User: The target is FAD assembly factor SdhE from Candidatus Pelagibacteraceae.

Target sequence: MNKLDAIKRKIKYRSEYRGIKEMDLLLGSFVKKYINIFDYNELLSLYEILEKDDDVIFKWYTGKKENINIPKNKVSDTLKKFKLK

Starting nanobody, numbered sequentially along the chain: QVQLQESGGGLVQPGGSLRLSCAASGLIFELYAMGWFRQAPGKEREFVAMISPISGSTDYADSVKGRFTISRDNGKNTVYLQMDSLKPEDTAVYYCAAVDGLTPRYRDPRYVDSWGQGTQVTVSS

This is the structural model for those sequences.
């Protein structure tokens, strides 16, 4: 299995199986939109974000405080702007 | 085929140090959390330490915090366990473990994807 297919499979699986219901919907929708648009390095950036606990991602996403645990890059900037209706 | 090869075990006096290494092949190393478990005779295999694949975040069993340090080198597909201030109760077979980098259940041996063969660590006078 090539590494692009492998990382996509892991990201898809993890985005569906998170601990916070609101984060499941947000991250699942984000992944569905971008999984086939991002290149491998961008998918690695997404993988690093998904390593974090849901509460860390949620606090960062809501903008309560800057969180050095979420690296600032194209992918995290895209996620920060992503809206779920 | 995933292969995990441990080295660095041995006999050491209490208070001594050892460094374990685990060379991994047959996997996309940068997508795996890597860790160490140990098993003493007559006991269940227990979690020792884990390091995440990209961020390098670490987690330790309470019994080894402050004495053991896990690290990884993604360029060499290798994970290390520095064990300092060793005690007789650290005597065990130490197993390298590879786990999906995104699993929250990495402390549970049932969720380990691949195991090494183990290396014996004996702490005795």
């Amino acid at each position: 299995m090539n590494k692009l297919d492998a990382i996509k499979r892991k990201i898809k699986y993890r985005s569906e199986y998170r601990g916070i219901k609101e984060m499941d919907l947000l991250l699942g929708s984000f992944v569905k939109k971008y999984i086939n648009i991002f290149d491998y390095n961008e998918l690695l950036s997404l993988y690093e974000i998904l390593e974090k606990d849901d509460d860390v991602i949620f606090k960062w996403y809501t903008g309560k405080k800057e969180n050095i645990n979420i690296p600032k890059n194209k992918v995290s900037d895209t996620l920060k702007k992503f809206k779920l209706k | 085929q995933v292969q995990l090869q441990e080295s660095g075990g041995g006999l050491v006096q209490p208070g001594g140090s050892l460094r374990l290494s685990c060379a991994a092949s047959g996997l996309i190393f940068e997508l795996y959390a890597m860790g160490w478990f140990r098993q003493a005779p007559g006991k269940e295999r227990e979690f020792v330490a884990m390091i995440s694949p990209i961020s390098g975040s670490t987690d330790y069993a309470d019994s080894v915090k402050g004495r053991f340090t896990i690290s990884r080198d993604n360029g060499k597909n290798t994970v290390y366990l520095q064990m300092d201030s060793l005690k007789p109760e650290d005597t065990a077979v130490y197993y390298c473990a590879a786990v999906d980098g995104l699993t929250p259940r990495y402390r549970d041996p049932r969720y380990v994807d691949s195991w090494g063969q183990g290396t014996q660590v004996t702490v005795s006078s």

Every structure and binding outcome discussed here comes from computation, not from experimental measurement.

What does Leu31Arg in the binder's CDR1 do?

Advisor: Leu31Arg ranks lower than the starting design. The leucine rests against target Ala6, Ile7, Lys10 and Tyr47, with a backbone hydrogen bond to Tyr47. With arginine, the nanobody docks differently, touching target Phe58 and hydrogen bonding to Thr62 and the Lys59 backbone. The original, largely nonpolar patch probably suits a charged side chain poorly, and Leu31 stays.

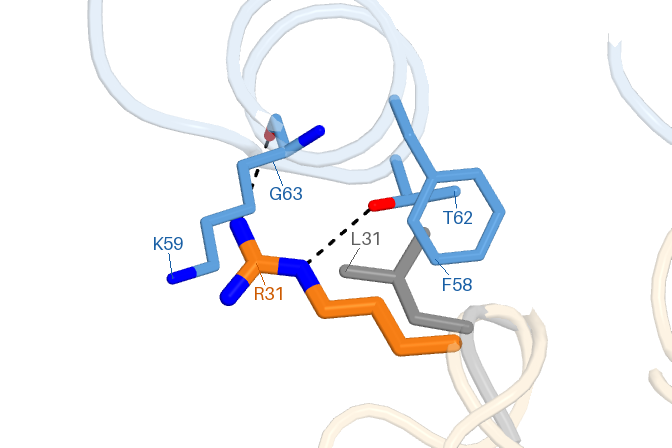
Leu31Arg with the old binder overlaid on the new pose, showing the old side chain in gray, the new one in orange, and target Phe58, Lys59, Thr62 and Gly63 in blue. Each close-up shows one of several predicted models, with close polar atoms joined by dashes; the text goes by what most predictions agree on, which may be fewer bonds.

User: What about Ile54Val + Thr103Asn, in CDR2 and CDR3?

Advisor: This pair is predicted to boost binding and becomes the best design so far. The smaller valine keeps isoleucine's packing against target Tyr47 and Glu48 and its backbone hydrogen bond to Glu51, but no longer packs against Glu51. Binder residue 103 has no consistent contact in either form. Elsewhere, binder Tyr32 gains contact with target Lys10, while binder Ser52 loses its hydrogen bond to target Glu51 and binder Pro53 its packing there. Neither mutation can be credited alone.

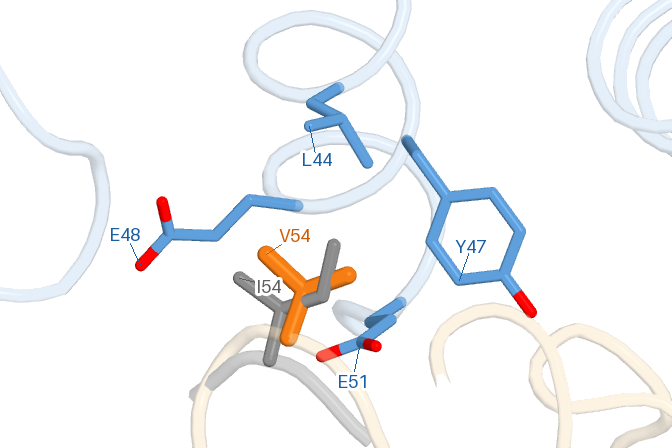
Ile54Val beside target Leu44, Tyr47, Glu48 and Glu51.

User: How does Ser55Asn in CDR2 fare?

Advisor: It ranks far lower than the best design so far. Ser55 touches target Glu48 and hydrogen bonds to Glu51 through both backbone and side chain. The mutant has no reliable docking arrangement. Asparagine is also polar, but its longer amide may not fit where the small hydroxyl does.

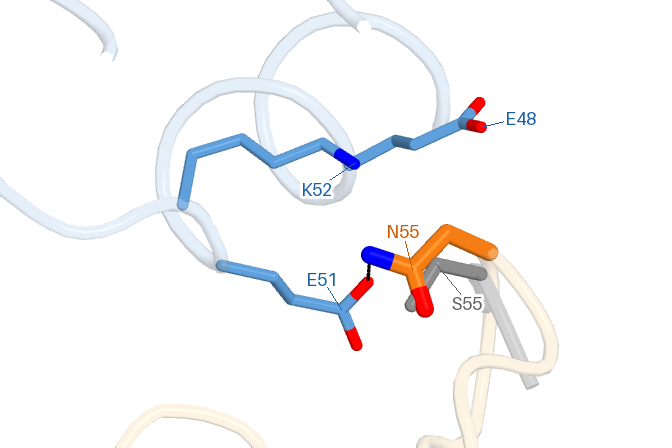
Ser55Asn near target Glu48, Glu51 and Lys52.

User: And Ile28Asn + Leu102Asp, in CDR1 and CDR3?

Advisor: Together they are predicted to diminish binding sharply. Ile28 leans on target Lys3, while binder Leu102 nestles among target Lys10, Arg14, Tyr47, Leu50 and Glu51, with a backbone hydrogen bond to Arg14. No convincing complex emerges with both made polar. Lost hydrophobic packing is a plausible cause, though each mutation's share is unknown.

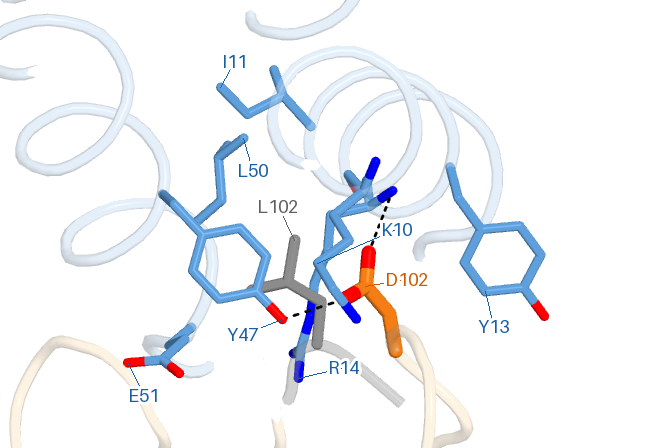
Leu102Asp among target residues including Lys10, Arg14, Tyr47, Leu50 and Glu51.

User: What happens with Asp113Glu in CDR3?

Advisor: Asp113Glu ranks higher and joins Ile54Val + Thr103Asn in the best design so far. It keeps the negative charge and lengthens the side chain by a methylene group. Neither residue makes lasting contact with the target, so the contacts don't explain the gain.

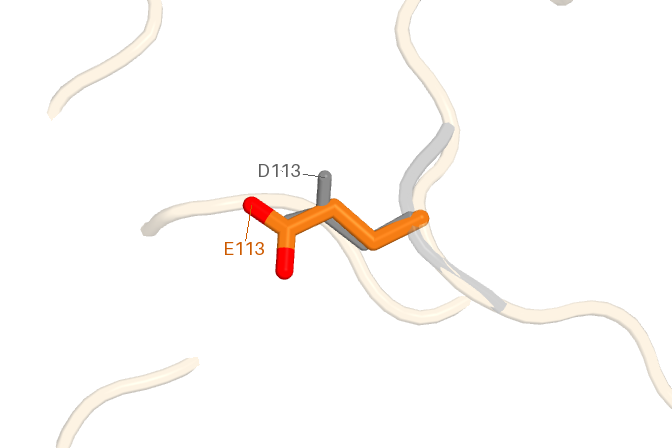
Asp113Glu, with no target residue near enough to be drawn.

User: What comes of Ser57Val + Asp100Glu, in CDR2 and CDR3?

Advisor: This mutant ranks much lower. Ser57 only grazes target Lys52, whereas binder Asp100 packs against target Lys10 and forms a salt bridge with it. The mutant cannot be placed with confidence. Glutamate keeps the charge, so its extra length may spoil the geometry, but the valine could also be responsible.

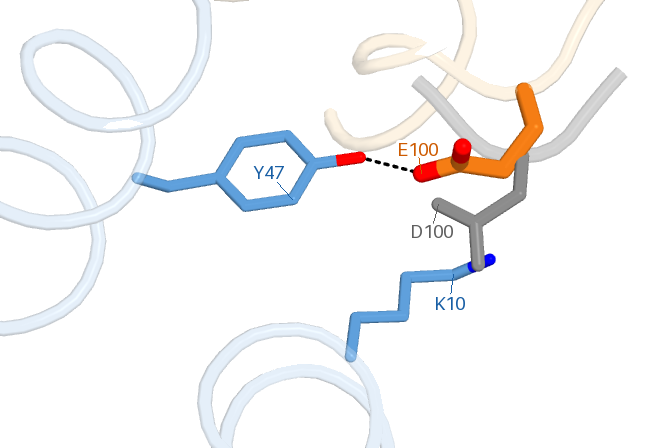
Asp100Glu beside target Lys10 and Tyr47.

User: What does Gly101Leu do in CDR3?

Advisor: It is predicted to diminish binding greatly. Gly101 makes a backbone hydrogen bond to target Tyr47, and with leucine no dependable binding mode appears. The loop probably passes too close to the target to admit a bulky side chain, or needs a backbone shape that glycine adopts most easily.

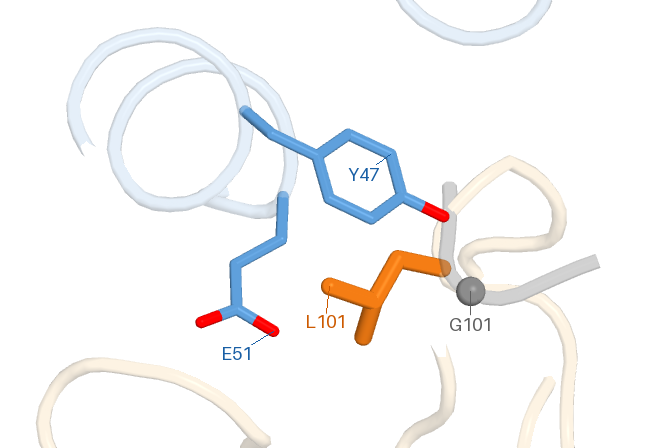
Gly101Leu next to target Tyr47 and Glu51.

User: How about Ser52His + Asp100Ile?

Advisor: The pair ranks far below the best design so far. Ser52, in CDR2, now merely brushes target Glu51, while binder Asp100 pairs with target Lys10. Isoleucine cannot form that salt bridge, which may be why the mutant's placement is uncertain, although the histidine's effect is not isolated.

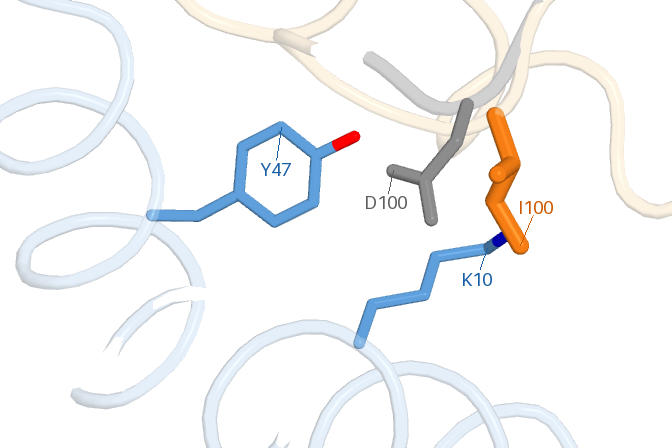
Asp100Ile overlaid on the earlier design's pose, with target Lys10 and Tyr47.

User: And Leu31Glu + Gly101Trp?

Advisor: These mutations are predicted to diminish binding severely. Both original residues hydrogen bond through their backbones to target Tyr47, and the leucine also covers target Ala6, Ile7 and Lys10. The mutant yields no credible complex. Either a charge on that patch or a large ring in glycine's place could account for it.

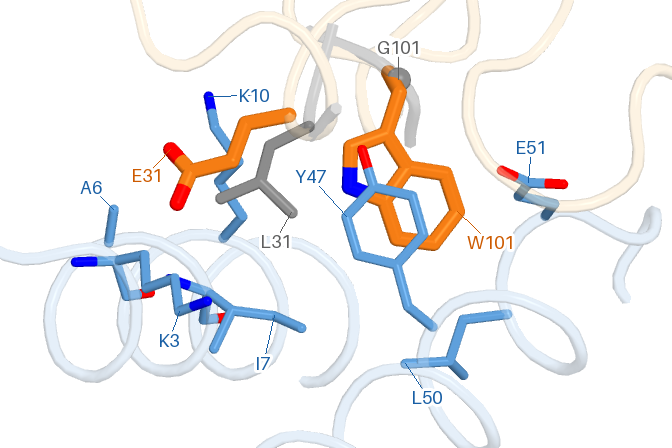
Leu31Glu + Gly101Trp superimposed on the earlier design's pose, near target Ala6, Ile7, Lys10, Tyr47 and Glu51.

User: Where does Leu31Arg + Leu102Phe rank?

Advisor: Much lower. Both leucines pack against target Lys10 and Tyr47, one from CDR1 and one from CDR3, and replacing them leaves the docking unresolved. Leu31Arg already ranks lower alone in the starting design, so this mutant says little about phenylalanine by itself.

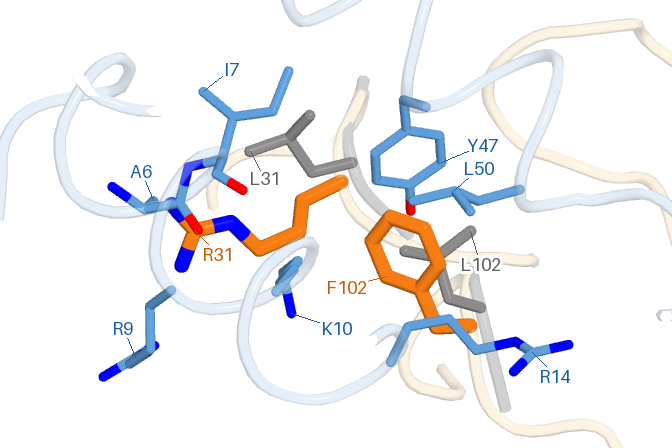
Leu31Arg + Leu102Phe laid over the earlier design's pose, with target residues including Ile7, Lys10, Arg14, Tyr47 and Leu50.

User: What does Ser52Arg do?

Advisor: Ser52Arg is predicted to boost binding and is carried forward into the best design so far. Where serine hardly reaches target Glu51, arginine packs against it. Its length probably closes the gap, and a positive charge should suit this acidic neighbour, although no salt bridge is modelled.

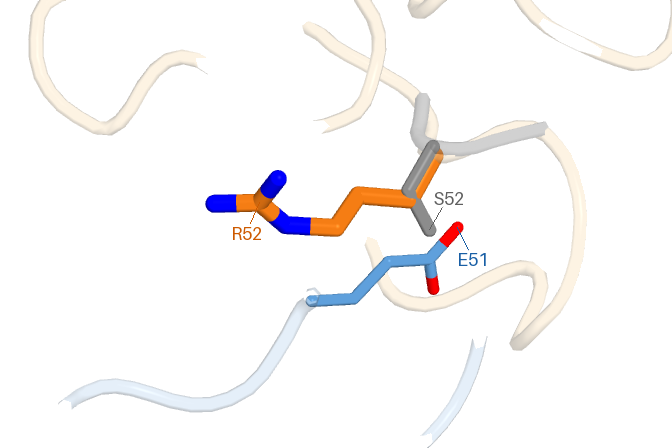
Ser52Arg beside target Glu51.

User: What is the effect of Val54Tyr?

Advisor: With Val54Tyr, the design ranks far lower. Valine sits against target Tyr47 and Glu48 and makes a backbone hydrogen bond to Glu51, while the tyrosine mutant has no trustworthy pose. Since both isoleucine and valine fit here, the site seems to suit a compact branched side chain better than a long aromatic one.

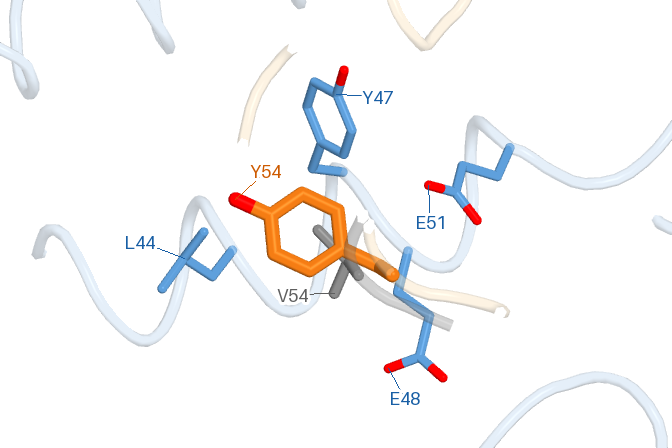
Val54Tyr with target Leu44, Tyr47, Glu48 and Glu51.

User: And Leu31Tyr?

Advisor: It is predicted to diminish binding substantially. Leucine's fit against target Ala6, Ile7, Lys10 and Tyr47 gives way to an uncertain placement. Taken with the arginine result, this suggests that the patch prefers a medium-sized aliphatic residue to a larger or more polar one.

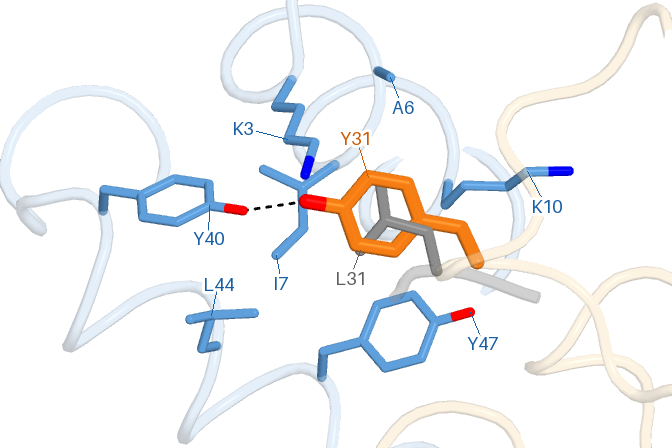
Leu31Tyr among target residues including Ala6, Ile7, Lys10, Tyr40 and Tyr47.

User: How does Leu102Gln compare?

Advisor: Leu102Gln ranks much lower than the best design so far. Glutamine still touches target Arg14, Tyr47 and Leu50 and adds a hydrogen bond to the Tyr47 backbone. However, it gives up leucine's packing against target Lys10 and Glu51 and the backbone hydrogen bond to Arg14. In CDR2, Pro53 loses contact with target Tyr47, and binder Ser55 loses its backbone bond to target Glu51. Binder Glu30 gains a salt bridge to target Lys3, but the new polar contacts apparently cannot replace leucine's hydrophobic fit.

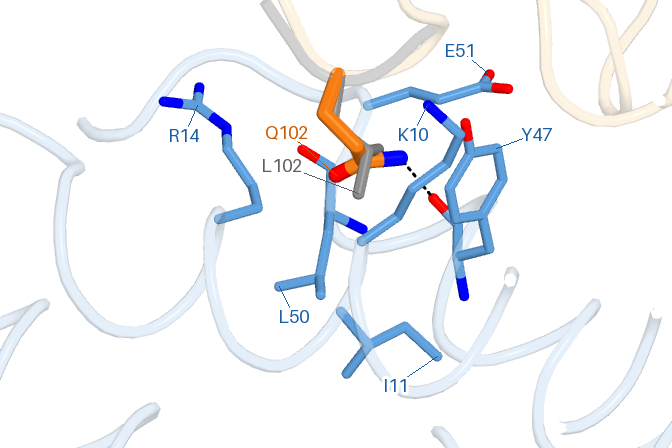
Leu102Gln surrounded by target Lys10, Ile11, Arg14, Tyr47, Leu50 and Glu51.

User: What about Tyr32Phe + Asp100Gly, in CDR1 and CDR3?

Advisor: This combination is predicted to diminish binding steeply. Tyr32 and Asp100 both press against target Lys10, but their replacements only skim it, and the salt bridge disappears. Binder Ser55 also stops packing against target Glu48. A looser hold on the lysine is the likely cause, though the two mutations cannot be separated.

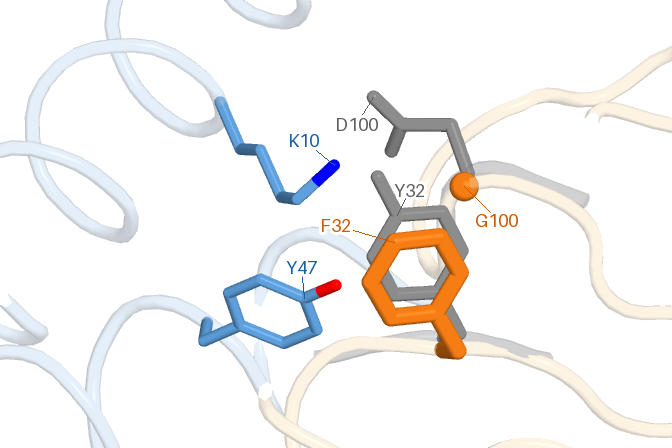
Tyr32Phe + Asp100Gly near target Lys10 and Tyr47.

User: What happens with Ile28Trp?

Advisor: The mutant ranks lower. Isoleucine contacts only target Lys3, whereas tryptophan spreads across Asn2, Lys3 and Ala6. Meanwhile, binder Glu30 trades its hydrogen bond and packing with target Tyr40 for a salt bridge to Lys3. That trade may cost more than the ring adds, so touching more of the target need not help.

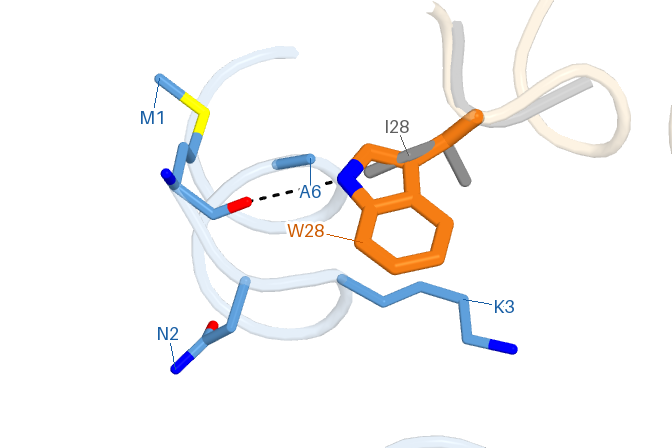
Ile28Trp beside target Met1, Asn2, Lys3 and Ala6.

User: And Gly101Met?

Advisor: Gly101Met ranks far lower. Glycine's backbone bonds to target Tyr47, but the methionine mutant has no well-defined position on the target. This flexible, unbranched side chain fares poorly just as leucine does, supporting the idea that the loop has little room here.

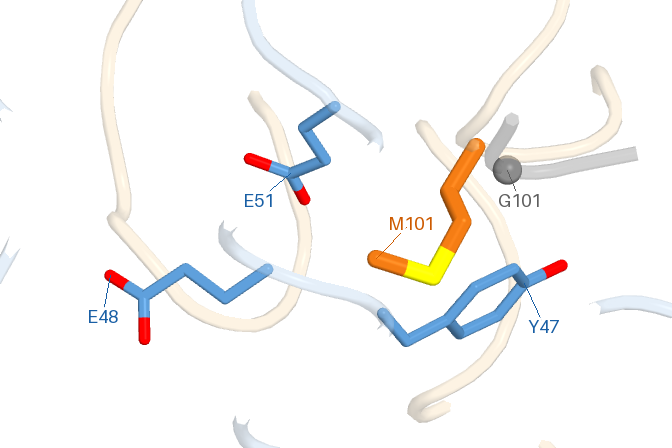
Gly101Met near target Tyr47, Glu48 and Glu51.

User: How does Leu102Glu fare?

Advisor: It is predicted to diminish binding greatly. Leucine lies among target Lys10, Arg14, Tyr47, Leu50 and Glu51, and glutamate gives no reliable complex. The nearby lysine and arginine might seem to invite an acid, but their long hydrocarbon stems also offer nonpolar surface. As with glutamine, the result points to a hydrophobic site.

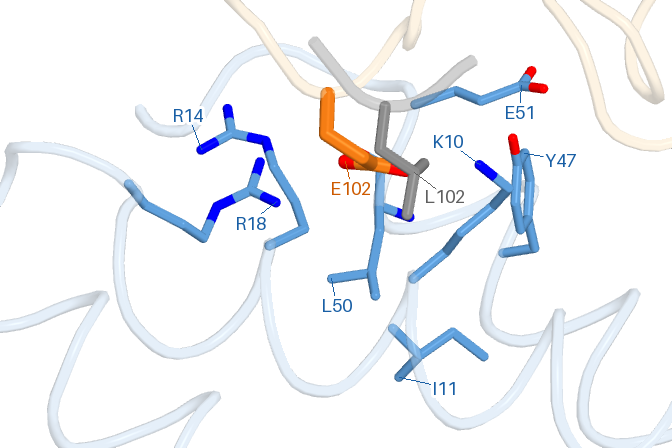
Leu102Glu overlaid on the earlier design's pose, with target residues including Lys10, Arg14, Arg18, Tyr47 and Glu51.

User: What does Tyr32Arg + Asp100Tyr do?

Advisor: The double mutant ranks much lower. Both original residues contact target Lys10, and after the change the docking is too uncertain to interpret. Removing the lysine's acidic partner while adding a positive charge nearby is probably unfavorable, but neither mutation is tested alone.

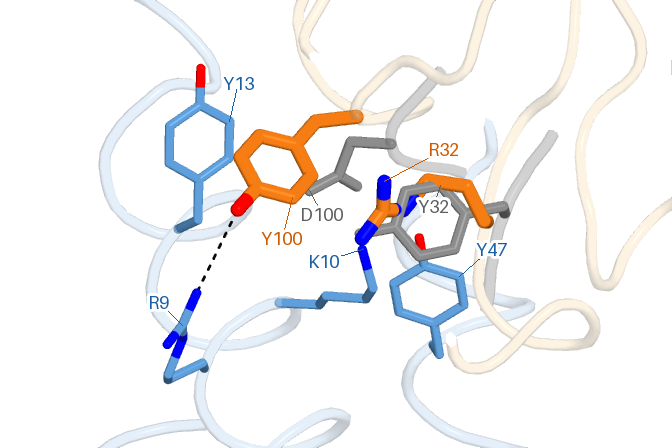
Tyr32Arg + Asp100Tyr with target Arg9, Lys10, Tyr13 and Tyr47.

User: Which design is best overall?

Advisor: The one carrying Ser52Arg + Ile54Val + Thr103Asn + Asp113Glu. It ranks far higher than the starting nanobody, and its interface is predicted with moderate confidence.

Final sequence: QVQLQESGGGLVQPGGSLRLSCAASGLIFELYAMGWFRQAPGKEREFVAMIRPVSGSTDYADSVKGRFTISRDNGKNTVYLQMDSLKPEDTAVYYCAAVDGLNPRYRDPRYVESWGQGTQVTVSS

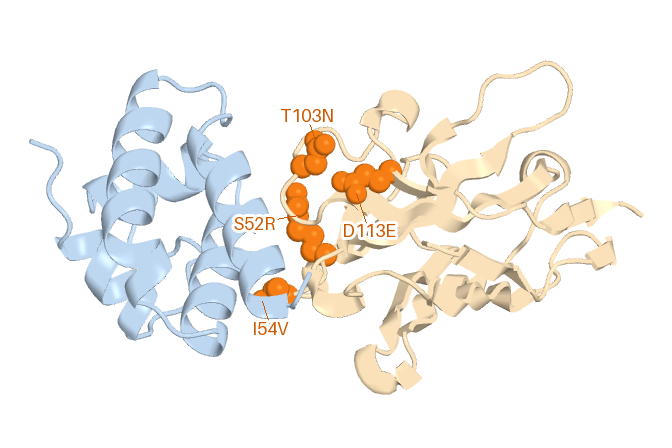
The whole final complex, with the target in pale blue, the binder in pale orange and the side chains that differ from the start as orange spheres.

User: What does this target want from a binder?

Advisor: The predictions favor a close fit around target Lys10, Tyr47 and Glu51, all on helices. Binder Leu31 and Leu102 supply the central hydrophobic packing, and Gly101 brings the CDR3 backbone up to target Tyr47. Binder Tyr32 and Asp100 hold target Lys10 with an aromatic ring and a short acid, though the evidence for them comes only from paired mutations.

In CDR2, the predictions favor a long, positive Arg52, a compact branched Val54 and the small hydroxyl of Ser55, all facing target Glu51. In CDR1, they favor a modest hydrophobic residue at 28, with Glu30 reaching target Tyr40. Binder Asn103 and Glu113 are retained without an evident contact role.

The changes to avoid in the binder, by these predictions, are charged or aromatic residues at 31, polar or acidic ones at 102, added bulk at 28, 54, 55 or 101, and probably anything that disturbs the salt bridge from Asp100 to target Lys10.